# Sequence changes at a modelled antibody interface with a MoaD/ThiS family protein

The target is a MoaD/ThiS family protein from Planctomycetota, and the sequence used may be one domain of it. Proteins of this family are typically small sulfur carriers with a ubiquitin-like fold.

Target sequence: MVFRVLIFGSLAHELSCASIAVDVPDNASVRDVNEALAASHPHKATFFRGARLAVNHSFRSADALLRAGDEIALVELVGGG

The binder is an antibody Fv, with its heavy chain marked H: and its light chain L:. Residues are numbered sequentially along each chain.

Starting design: VH: QVQLVQSGAEVKKPGSSVKVSCKASGGSISRLGISWVRQAPGQGLEWMGWILSTYGIPNYAQKFQGRVIITADESSNTAYMELNSLKSEDTAVYYCAKSMDLEKLGSPDHPDNGMDIWGQGTMVTVSS VL: DIVLTQTPLSLPVSLGDQASISCRSSQSLVNSDGNNLLHWYLQKPGQSPKLLIYKASNRFSGVPDRFSGSGSGTDFTLKISRVEAEDLGVYFCSQNLNYPKFTFGAGTKLELK

This is the structural model for those sequences.
Amino acid sequence: MVFRVLIFGSLAHELSCASIAVDVPDNASVRDVNEALAASHPHKATFFRGARLAVNHSFRSADALLRAGDEIALVELVGGG
Amino acid sequence: QVQLVQSGAEVKKPGSSVKVSCKASGGSISRLGISWVRQAPGQGLEWMGWILSTYGIPNYAQKFQGRVIITADESSNTAYMELNSLKSEDTAVYYCAKSMDLEKLGSPDHPDNGMDIWGQGTMVTVSS
Amino acid sequence: DIVLTQTPLSLPVSLGDQASISCRSSQSLVNSDGNNLLHWYLQKPGQSPKLLIYKASNRFSGVPDRFSGSGSGTDFTLKISRVEAEDLGVYFCSQNLNYPKFTFGAGTKLELK
């Protein structure tokens, strides 16, 4: 499955894009998306592994399973940026 | 397919405020990133800010921070730009433009592709 | 702040001429994906801008093939192979490397001699 993870704020500014494409297994969890982001951006790997992801506008546990068509967004925390 | 229609021209006094509307059709305002761009008479284009209302996150150009408020109302399918403490230098045509479409990520409407749909513009004249 | 410098500011032409407009950026416009985030718009008199070219060289839907964009990094060119009357107006380059912010060149007025 391929997801385009929406990004905002200083991350979108730094990477000069609105989203990051990640390729994950068909039974992937939220954690697998964090790991895919880290793998594709080694200079920010710790940030991506610790990032909270919203799935369909709700934060989900790292073990939550994803479905094709889910909308995934990385929303920066105030003060954590 | 998406269209943006703006409110009519306004004449304002210095120190007052203006609120320009941008109504979307052919798509939901909550799924669109809406930017605001202005153009003073005989001048170039200047980006003021944007909103993507699904995530409730406006972003403003530093020049307008503290004077501009950009919002969206899903029930009326309309985005708004409010500019406060108007000066004569704020006389311009104000445009709204689609700069993102959440339904089109990974397509030619991708946010990296610029602003593909523009409103017709709203003339705001600030004079005493 | 990323500054875009367009040349010329005024370009008088005859119908059927080739036209060439330059946009130079104060810094590279290549993003993390390797794309050049430089776009071209045409604003006809009394109208809003219309997108012509996105990401340096891609024609937007419905744009005639007489329009072409080229360049990378800091130097970009818009060419019109045979100018038609409907092509007259002001051309702007724009960039959004610092997403979601856009900046614009000052414009190039394409006008009849």

No laboratory measurement enters this account; the structures and the effects on binding are all computed predictions.

In the starting model, the heavy chain covers a mixed surface. H:Tyr55, in CDR-H2, lies against target Leu6, Phe8, His57 and Ala73 and hydrogen-bonds to target Glu71, which also forms a salt bridge with H:Arg31. H:Leu52 contacts target Phe8, and H:Thr54 contacts target His57. In CDR-H3, H:Leu102 and H:Leu105 meet target Leu6, H:His110 hydrogen-bonds to target Arg4 and Ser19, and H:Pro111 touches target Ala18. The light chain sits on target residues 13 to 18, through L:Asn31, L:Ser32 and L:Leu37 in CDR-L1 and L:Leu97, L:Asn98 and L:Tyr99 in CDR-L3.

Each trial below modifies the best design so far and is compared with it.

## 1. Trial 1: H:L102F, H:P111L and L:Y99W

The replacements are H:L102F and H:P111L in CDR-H3 and L:Y99W in CDR-L3. Together they are inferior by the score, and the best design so far is unchanged. The original residues touch target Leu6, Ala18, and Cys17 with Ala18, respectively. The model gives no reliable placement for the new side chains. All three are already nonpolar or aromatic sites, so added bulk may be the difficulty, but the trial cannot say at which position.

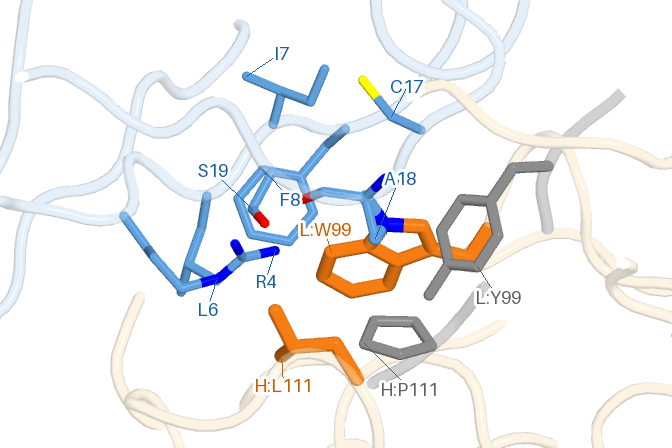
Close-up of L:Y99W and H:P111L, with the old side chains gray, the new ones orange and target residues, including Cys17 and Ala18, blue. In every panel, a dashed line is a polar contact in that particular model; the text counts only contacts that most of the models share.

## 2. Trial 2: H:Y55N, L:L97E and L:N98Q

This trial combines H:Y55N in CDR-H2 with L:L97E and L:N98Q in CDR-L3. The modelled interface deteriorates, and the set is not carried forward. H:Tyr55 spans target Leu6, Phe8, His57 and Ala73 and hydrogen-bonds to Glu71; L:Leu97 lies on target Ser16, and L:Asn98 hydrogen-bonds to target His13. The new contacts cannot be read with confidence. Asn is smaller than Tyr and has no aromatic ring, which may leave the nonpolar patch poorly covered, though the three effects are not separated.

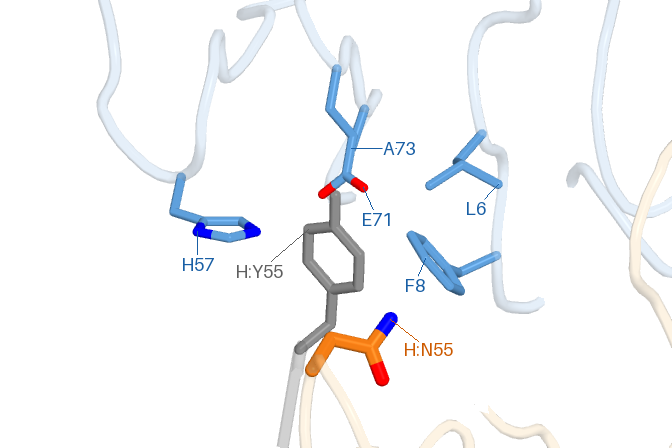
Close-up of H:Y55N, laid onto the earlier design's pose, near target Leu6, Phe8, His57, Glu71 and Ala73.

## 3. Trial 3: H:T54V

A single replacement, H:T54V, changes CDR-H2. It is predicted to be neutral, and the best design so far stays in place. Val54 keeps the contact that Thr54 makes with target His57. Elsewhere, H:His110 loses its hydrogen bonds to target Arg4 and Ser19 in the model. Thr and Val are similar in size, which probably explains why the local contact survives; the loss at H:His110 has no evident cause.

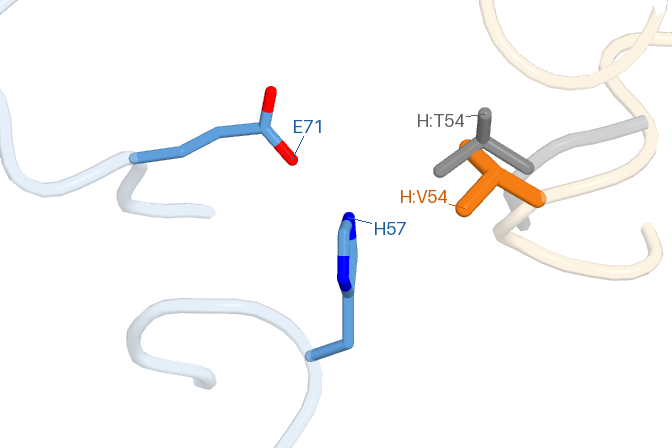
Close-up of H:T54V beside target His57 and Glu71.

## 4. Trial 4: H:L52W, H:L102A and L:D33S

Here H:L52W in CDR-H2, H:L102A in CDR-H3 and L:D33S in CDR-L1 are made together. Computed binding goes down, so the previous design is retained. H:Leu52 sits on target Phe8 and H:Leu102 on target Leu6, while L:Asp33 makes only marginal contact with target Cys17. The variant's own contacts remain uncertain. One plausible cost is that Ala offers less nonpolar surface to Leu6 than Leu does, but the larger Trp may matter as much.

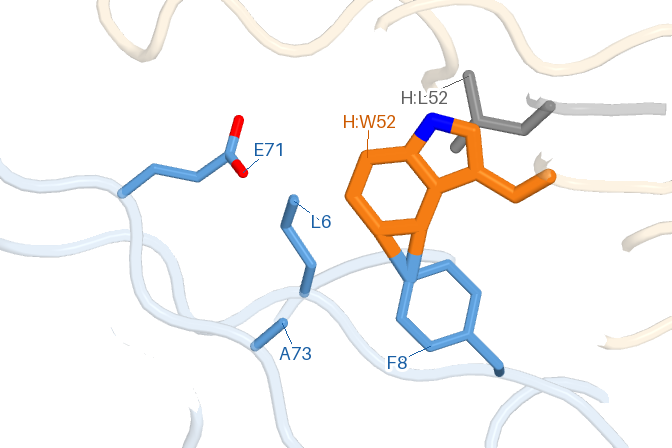
Close-up of H:L52W near target Leu6, Phe8, Glu71 and Ala73.

## 5. Trial 5: L:L97M

The only replacement is L:L97M, in CDR-L3. The modelled interface improves, and this variant becomes the best design so far. Met97 keeps both features of Leu97: contact with target Ser16 and a hydrogen bond from its own backbone to that residue. Elsewhere, H:Leu105 gains contact with target Glu71, while H:His110 loses its hydrogen bond to target Ser19. Met is nonpolar like Leu but more flexible, which may help it settle here; the contacts alone do not account for the gain.

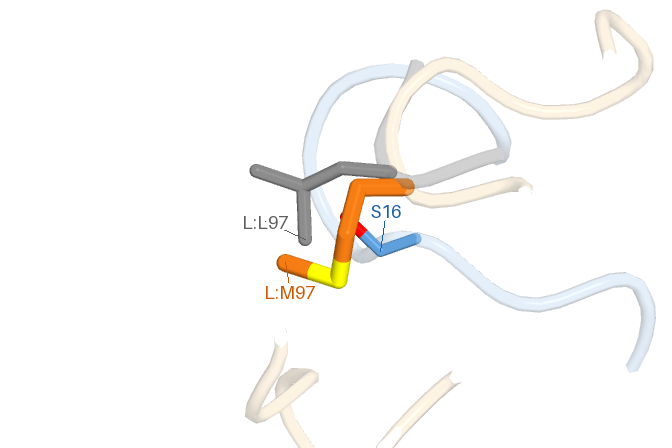
Close-up of L:L97M beside target Ser16.

## 6. Trial 6: L:Y99L

In CDR-L3, L:Y99L is tested alone. Computed binding stays about level, and the replacement is not adopted. In the current model, Tyr99 touches target Ala12, Cys17 and Ala18; Leu99 holds all three and adds Ser16. L:Asp33 also gains contact with target Cys17, whereas H:Leu105 loses Glu71. The nonpolar Leu seems able to cover this patch of mostly small residues without an aromatic ring.

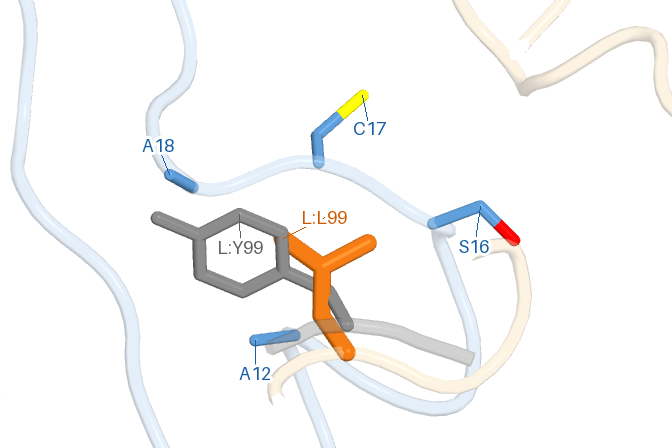
Close-up of L:Y99L near target Ala12, Ser16, Cys17 and Ala18.

## 7. Trial 7: H:Y55E, H:I57R and H:L105S

Two CDR-H2 replacements, H:Y55E and H:I57R, are joined by H:L105S in CDR-H3. The combination is predicted to be strongly deleterious, and the best design so far stands. Tyr55 has its broad contact and its hydrogen bond to target Glu71; Leu105 touches target Leu6 and Glu71; Ile57 has no steady target contact. No trustworthy arrangement emerges for the replacements. Glu55 would bring a negative charge towards target Glu71, a likely source of repulsion, but its share of the loss is unknown.

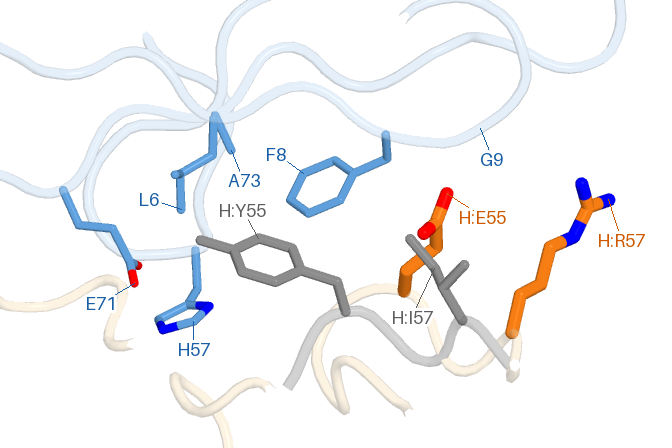
Close-up of H:Y55E and H:I57R near target Leu6, Phe8, Gly9, His57, Glu71 and Ala73.

## 8. Trial 8: H:M100Y, H:L105R and L:S32H

The set is H:M100Y and H:L105R in CDR-H3 with L:S32H in CDR-L1. By the score it is far inferior, and it is set aside. Met100 only grazes target Leu6 and Ala18, while Leu105 contacts Leu6 and Glu71. L:Ser32 hydrogen-bonds to the backbone of target Leu15 through both its side chain and its own backbone. The modelled contacts of the variant are unreliable. His is much larger than Ser and may not fit the same close arrangement, although either heavy-chain change could also be responsible.

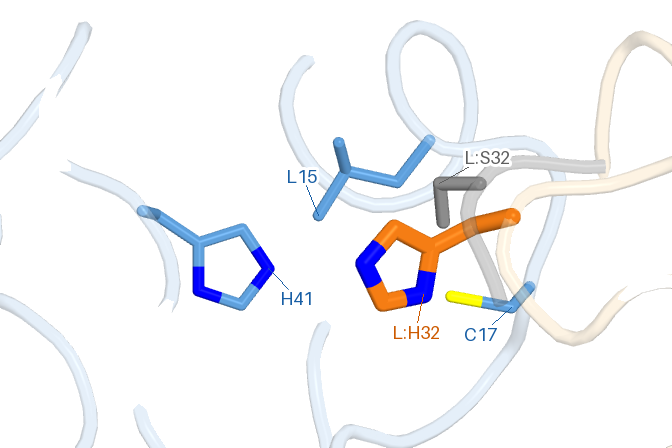
Close-up of L:S32H near target Leu15, Cys17 and His41.

## 9. Trial 9: H:S53A, H:M100W and L:F102Y

H:S53A lies in CDR-H2, H:M100W in CDR-H3 and L:F102Y in CDR-L3. Computed binding goes down sharply, leaving the best design so far as it was. H:Ser53 and L:Phe102 have no steady contact with the target, and Met100 has only slight contact with target Leu6 and Ala18. The new side chains are not placed dependably, and so few original contacts do not explain so large a loss. Trp's bulk at position 100 is one possibility.

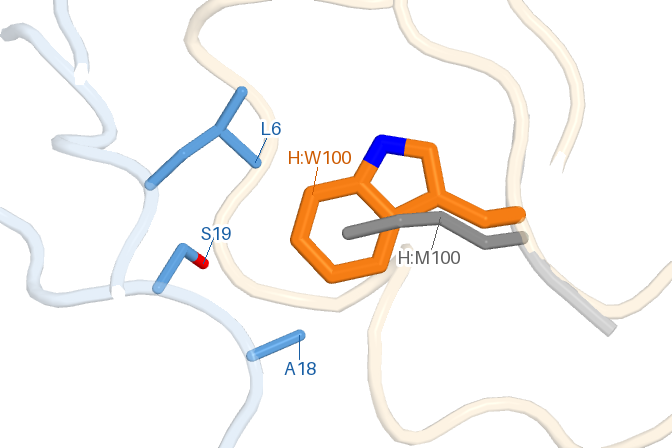
Close-up of H:M100W, laid onto the earlier design's pose, near target Leu6, Ala18 and Ser19.

## 10. Trial 10: H:P58V, H:G106Y and H:H110Y

This trial makes H:P58V in CDR-H2 and H:G106Y and H:H110Y in CDR-H3. Together they are predicted to be beneficial, and all three are carried forward. Gly106 had no steady target contact; Tyr106 now touches target Phe3, Arg4 and Gly69, and its side chain hydrogen-bonds to the backbone of Arg4 and Asp70. His110 had contacted and hydrogen-bonded to target Arg4, but Tyr110 makes no steady contact. Position 58 has none before or after. H:Leu105 also gains contact with Arg4. Tyr106's ring and hydroxyl suit this mixed surface and may outweigh what is lost at 110, but the trial does not isolate it.

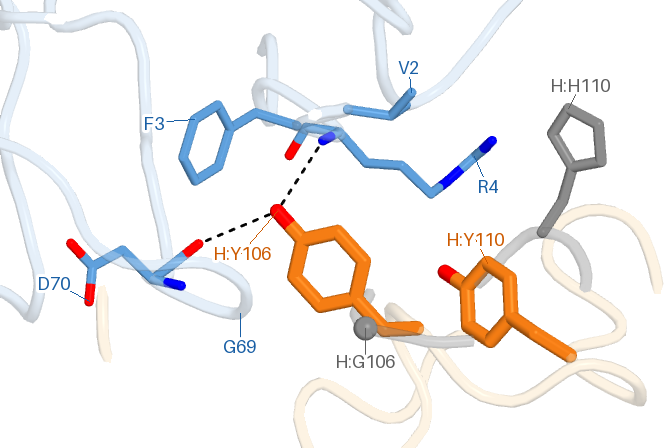
Close-up of H:G106Y and H:H110Y near target Val2, Phe3, Arg4, Gly69 and Asp70.

## 11. Trial 11: L:S32R, L:D33T and L:N98E

All three replacements are in the light chain: L:S32R and L:D33T in CDR-L1 and L:N98E in CDR-L3. The modelled interface deteriorates severely, and none is kept. Ser32 holds the backbone of target Leu15, Asp33 lightly touches target Cys17 and Ser19, and Asn98 hydrogen-bonds to target His13. What replaces these contacts is unclear. Arg is long and charged where the small Ser fits closely, which may be costly, but the individual contributions cannot be told apart.

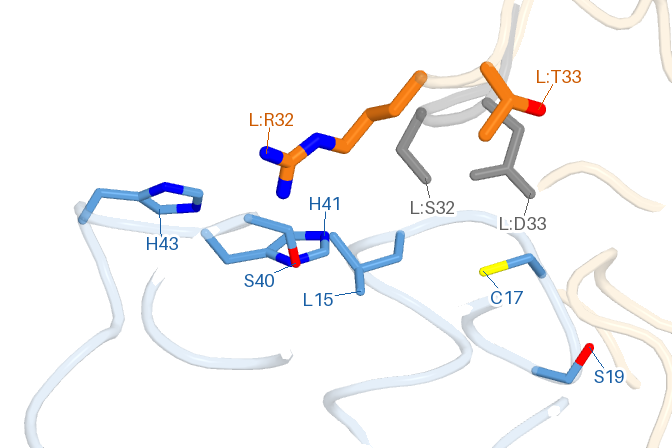
Close-up of L:S32R and L:D33T, laid onto the earlier design's pose, near target Leu15, Cys17, Ser19, Ser40, His41 and His43.

## 12. Trial 12: H:I57V, L:N98G and L:K101M

H:I57V in CDR-H2 is combined with L:N98G and L:K101M in CDR-L3. The set is superior by the score and becomes the best design so far. Val57 preserves the contact that Ile57 now makes with target Phe8. Gly98 gives up the hydrogen bond to target His13 and keeps only slight contact, while position 101 has no steady contact in either version. L:Tyr99 gains contact with target Ser16. These changes do not clearly explain the improvement, and no single replacement can be credited.

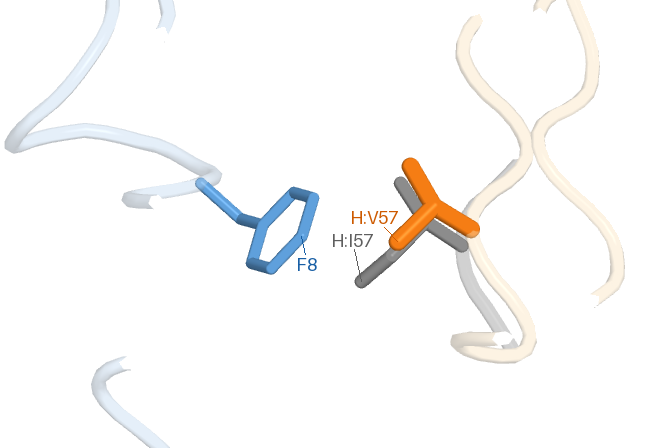
Close-up of H:I57V beside target Phe8.

## 13. Trial 13: H:L52M, H:Y106N and H:P111S

The replacements are H:L52M in CDR-H2 and H:Y106N and H:P111S in CDR-H3. As a group they are predicted to be deleterious, and the best design so far remains. Met52 keeps only a light touch on target Phe8. Asn106 loses Tyr106's firm contacts with target Phe3, Arg4 and Gly69 and its hydrogen bonds to the backbone of Arg4 and Asp70. Pro111's slight contacts disappear with Ser, although H:Asp112 gains a hydrogen bond to the backbone of target Ala18. The smaller Asn, without a ring, probably cannot replace Tyr's reach, but the other changes may contribute.

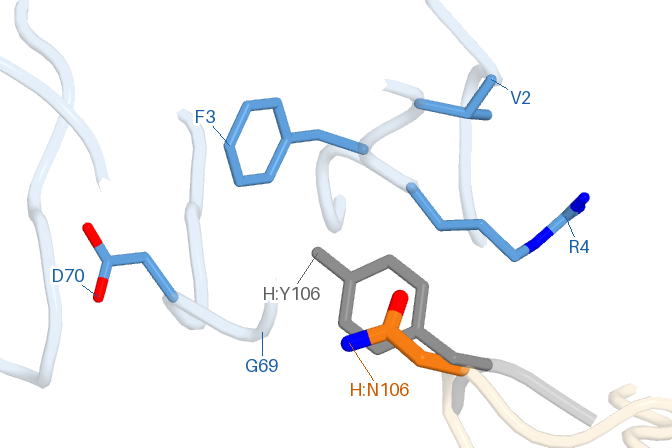
Close-up of H:Y106N near target Val2, Phe3, Arg4, Gly69 and Asp70.

## 14. Trial 14: H:S28I

H:S28I is a lone replacement in CDR-H1. Its predicted effect is negligible, so the current design is kept. Neither Ser28 nor Ile28 makes steady contact with the target. Exchanging a small polar side chain for a larger nonpolar one therefore appears to matter little at this distance from the interface.

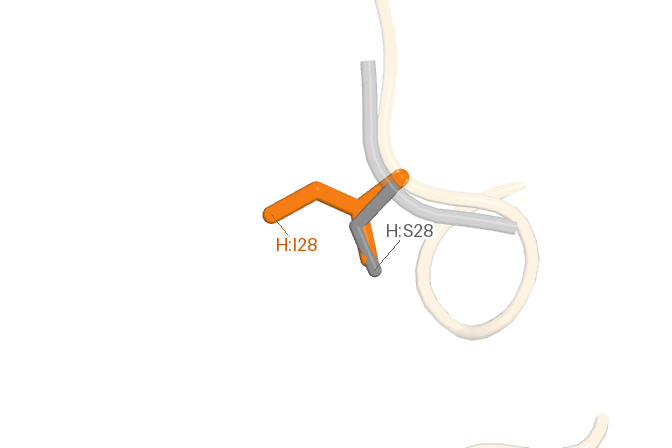
Close-up of H:S28I, with no target residue close enough to be drawn.

## 15. Trial 15: L:Y99E

L:Y99E returns to CDR-L3 as a single replacement. It is inferior by the score, and Tyr99 stays. Glu99 still touches target Ala12, Cys17 and Ala18 but loses Ser16. A negative charge is probably poorly matched to this largely nonpolar patch, even where contact persists. Because nothing else changes in sequence, the predicted loss can be assigned to this replacement.

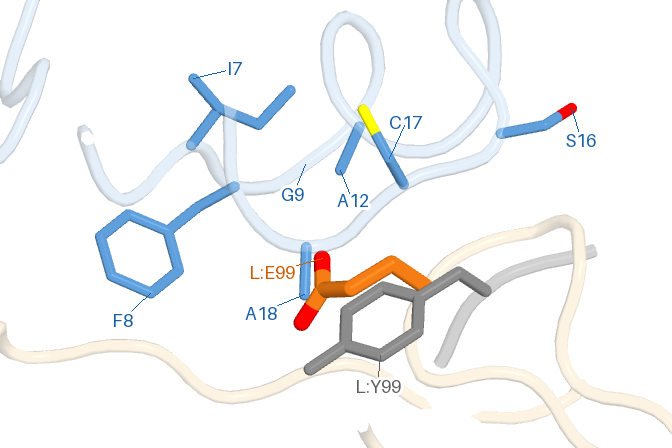
Close-up of L:Y99E near target Ile7, Phe8, Gly9, Ala12, Ser16, Cys17 and Ala18.

## 16. Trial 16: H:Y55N, H:L105Y and H:S107I

H:Y55N in CDR-H2 is made with H:L105Y and H:S107I in CDR-H3. Computed binding falls by a large margin, and the best design so far is unaltered. Tyr55 still has its full set of contacts, including the hydrogen bond to target Glu71. Leu105 touches target Arg4 and Leu6 and hydrogen-bonds to Arg4 through its backbone, while Ser107 only brushes Arg4. The variant's contacts are not resolved with confidence. Losing Tyr55's aromatic surface is a plausible contributor, not an isolated cause.

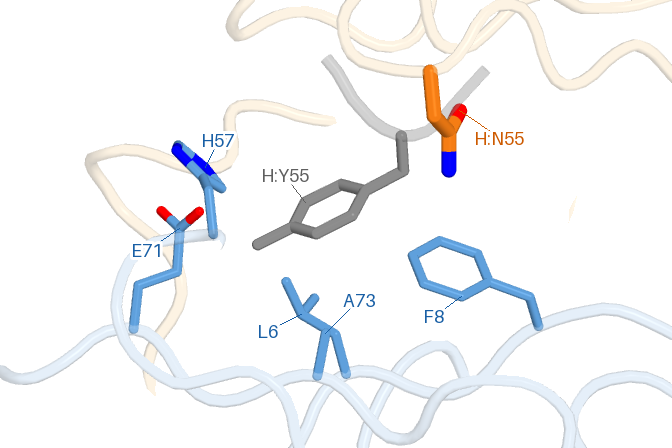
Close-up of H:Y55N, laid onto the earlier design's pose, near target Leu6, Phe8, His57, Glu71 and Ala73.

## 17. Trial 17: H:L52I, H:L105Y and H:Y106N

H:L52I in CDR-H2 accompanies H:L105Y and H:Y106N in CDR-H3. The modelled interface deteriorates, and the set is rejected. Tyr105 keeps Leu105's contacts, adds target Glu71, and gains side-chain hydrogen bonds to the backbone of target Arg4 and Ile72. Against this, Ile52 touches target Phe8 only lightly, and Asn106 retains just slight contact with Arg4 and Gly69. The smaller, non-aromatic Asn may cost more than Tyr105 brings, though the balance is not resolved by position.

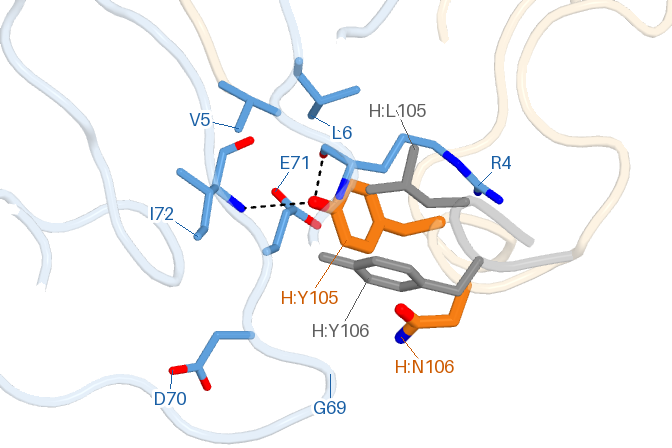
Close-up of H:L105Y and H:Y106N near target Arg4, Val5, Leu6, Gly69, Asp70, Glu71 and Ile72.

## The best design overall

The best design overall is the one reached in Trial 12. It is predicted to be far superior to the start, and its modelled interface is confident. It carries H:I57V, H:P58V, H:G106Y, H:H110Y, L:L97M, L:N98G and L:K101M.

Final design: VH: QVQLVQSGAEVKKPGSSVKVSCKASGGSISRLGISWVRQAPGQGLEWMGWILSTYGVVNYAQKFQGRVIITADESSNTAYMELNSLKSEDTAVYYCAKSMDLEKLYSPDYPDNGMDIWGQGTMVTVSS VL: DIVLTQTPLSLPVSLGDQASISCRSSQSLVNSDGNNLLHWYLQKPGQSPKLLIYKASNRFSGVPDRFSGSGSGTDFTLKISRVEAEDLGVYFCSQNMGYPMFTFGAGTKLELK

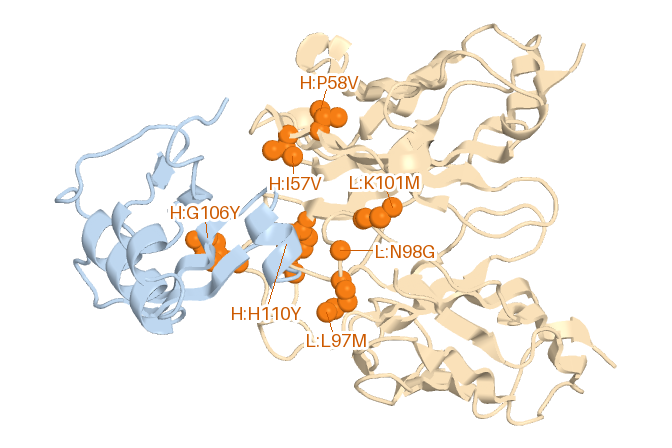
The whole final complex, with the target pale blue, the binder pale orange and the side chains that differ from the start shown as orange spheres.

## What this target wants from a binder

The predictions favor an aromatic residue with a hydroxyl at H:55, where Tyr covers target Leu6, Phe8, His57 and Ala73 and reaches Glu71. Asn and Glu there appear only in losing combinations, so the case is consistent but not isolated. Tyr is also favored at H:106, against target Phe3, Arg4, Gly69 and Asp70: it arrives in a winning set, and Asn replaces it in two losing ones.

Around these, nonpolar side chains suit H:52 and H:57, facing target Phe8, and H:102 and H:105, facing target Leu6. Size seems to matter at H:52, where Trp, Met and Ile all occur in losing sets. Val serves at H:57. At H:105, Ser, Arg and Tyr also occur only in losing sets, so extra contacts alone are no guarantee. H:54 tolerates either Thr or Val.

On the light chain, L:97 favors Met over Leu beside target Ser16, the clearest single gain. L:99 accepts Tyr or Leu against target Ala12, Ser16, Cys17 and Ala18, while Glu is unfavorable on its own. A small Ser at L:32 is worth keeping for target Leu15, since His and Arg both accompany large losses. The hydrogen bond from L:Asn98 to target His13 appears dispensable, at least alongside the other changes of Trial 12.

H:Arg31, paired with target Glu71, and L:Asn31 and L:Leu37, both at target Ser16, are never replaced; their contacts persist, but their importance is untested. Overall, the predictions advise against placing charge on the nonpolar patches, shrinking the two key Tyr residues, or adding bulk where the fit is already close.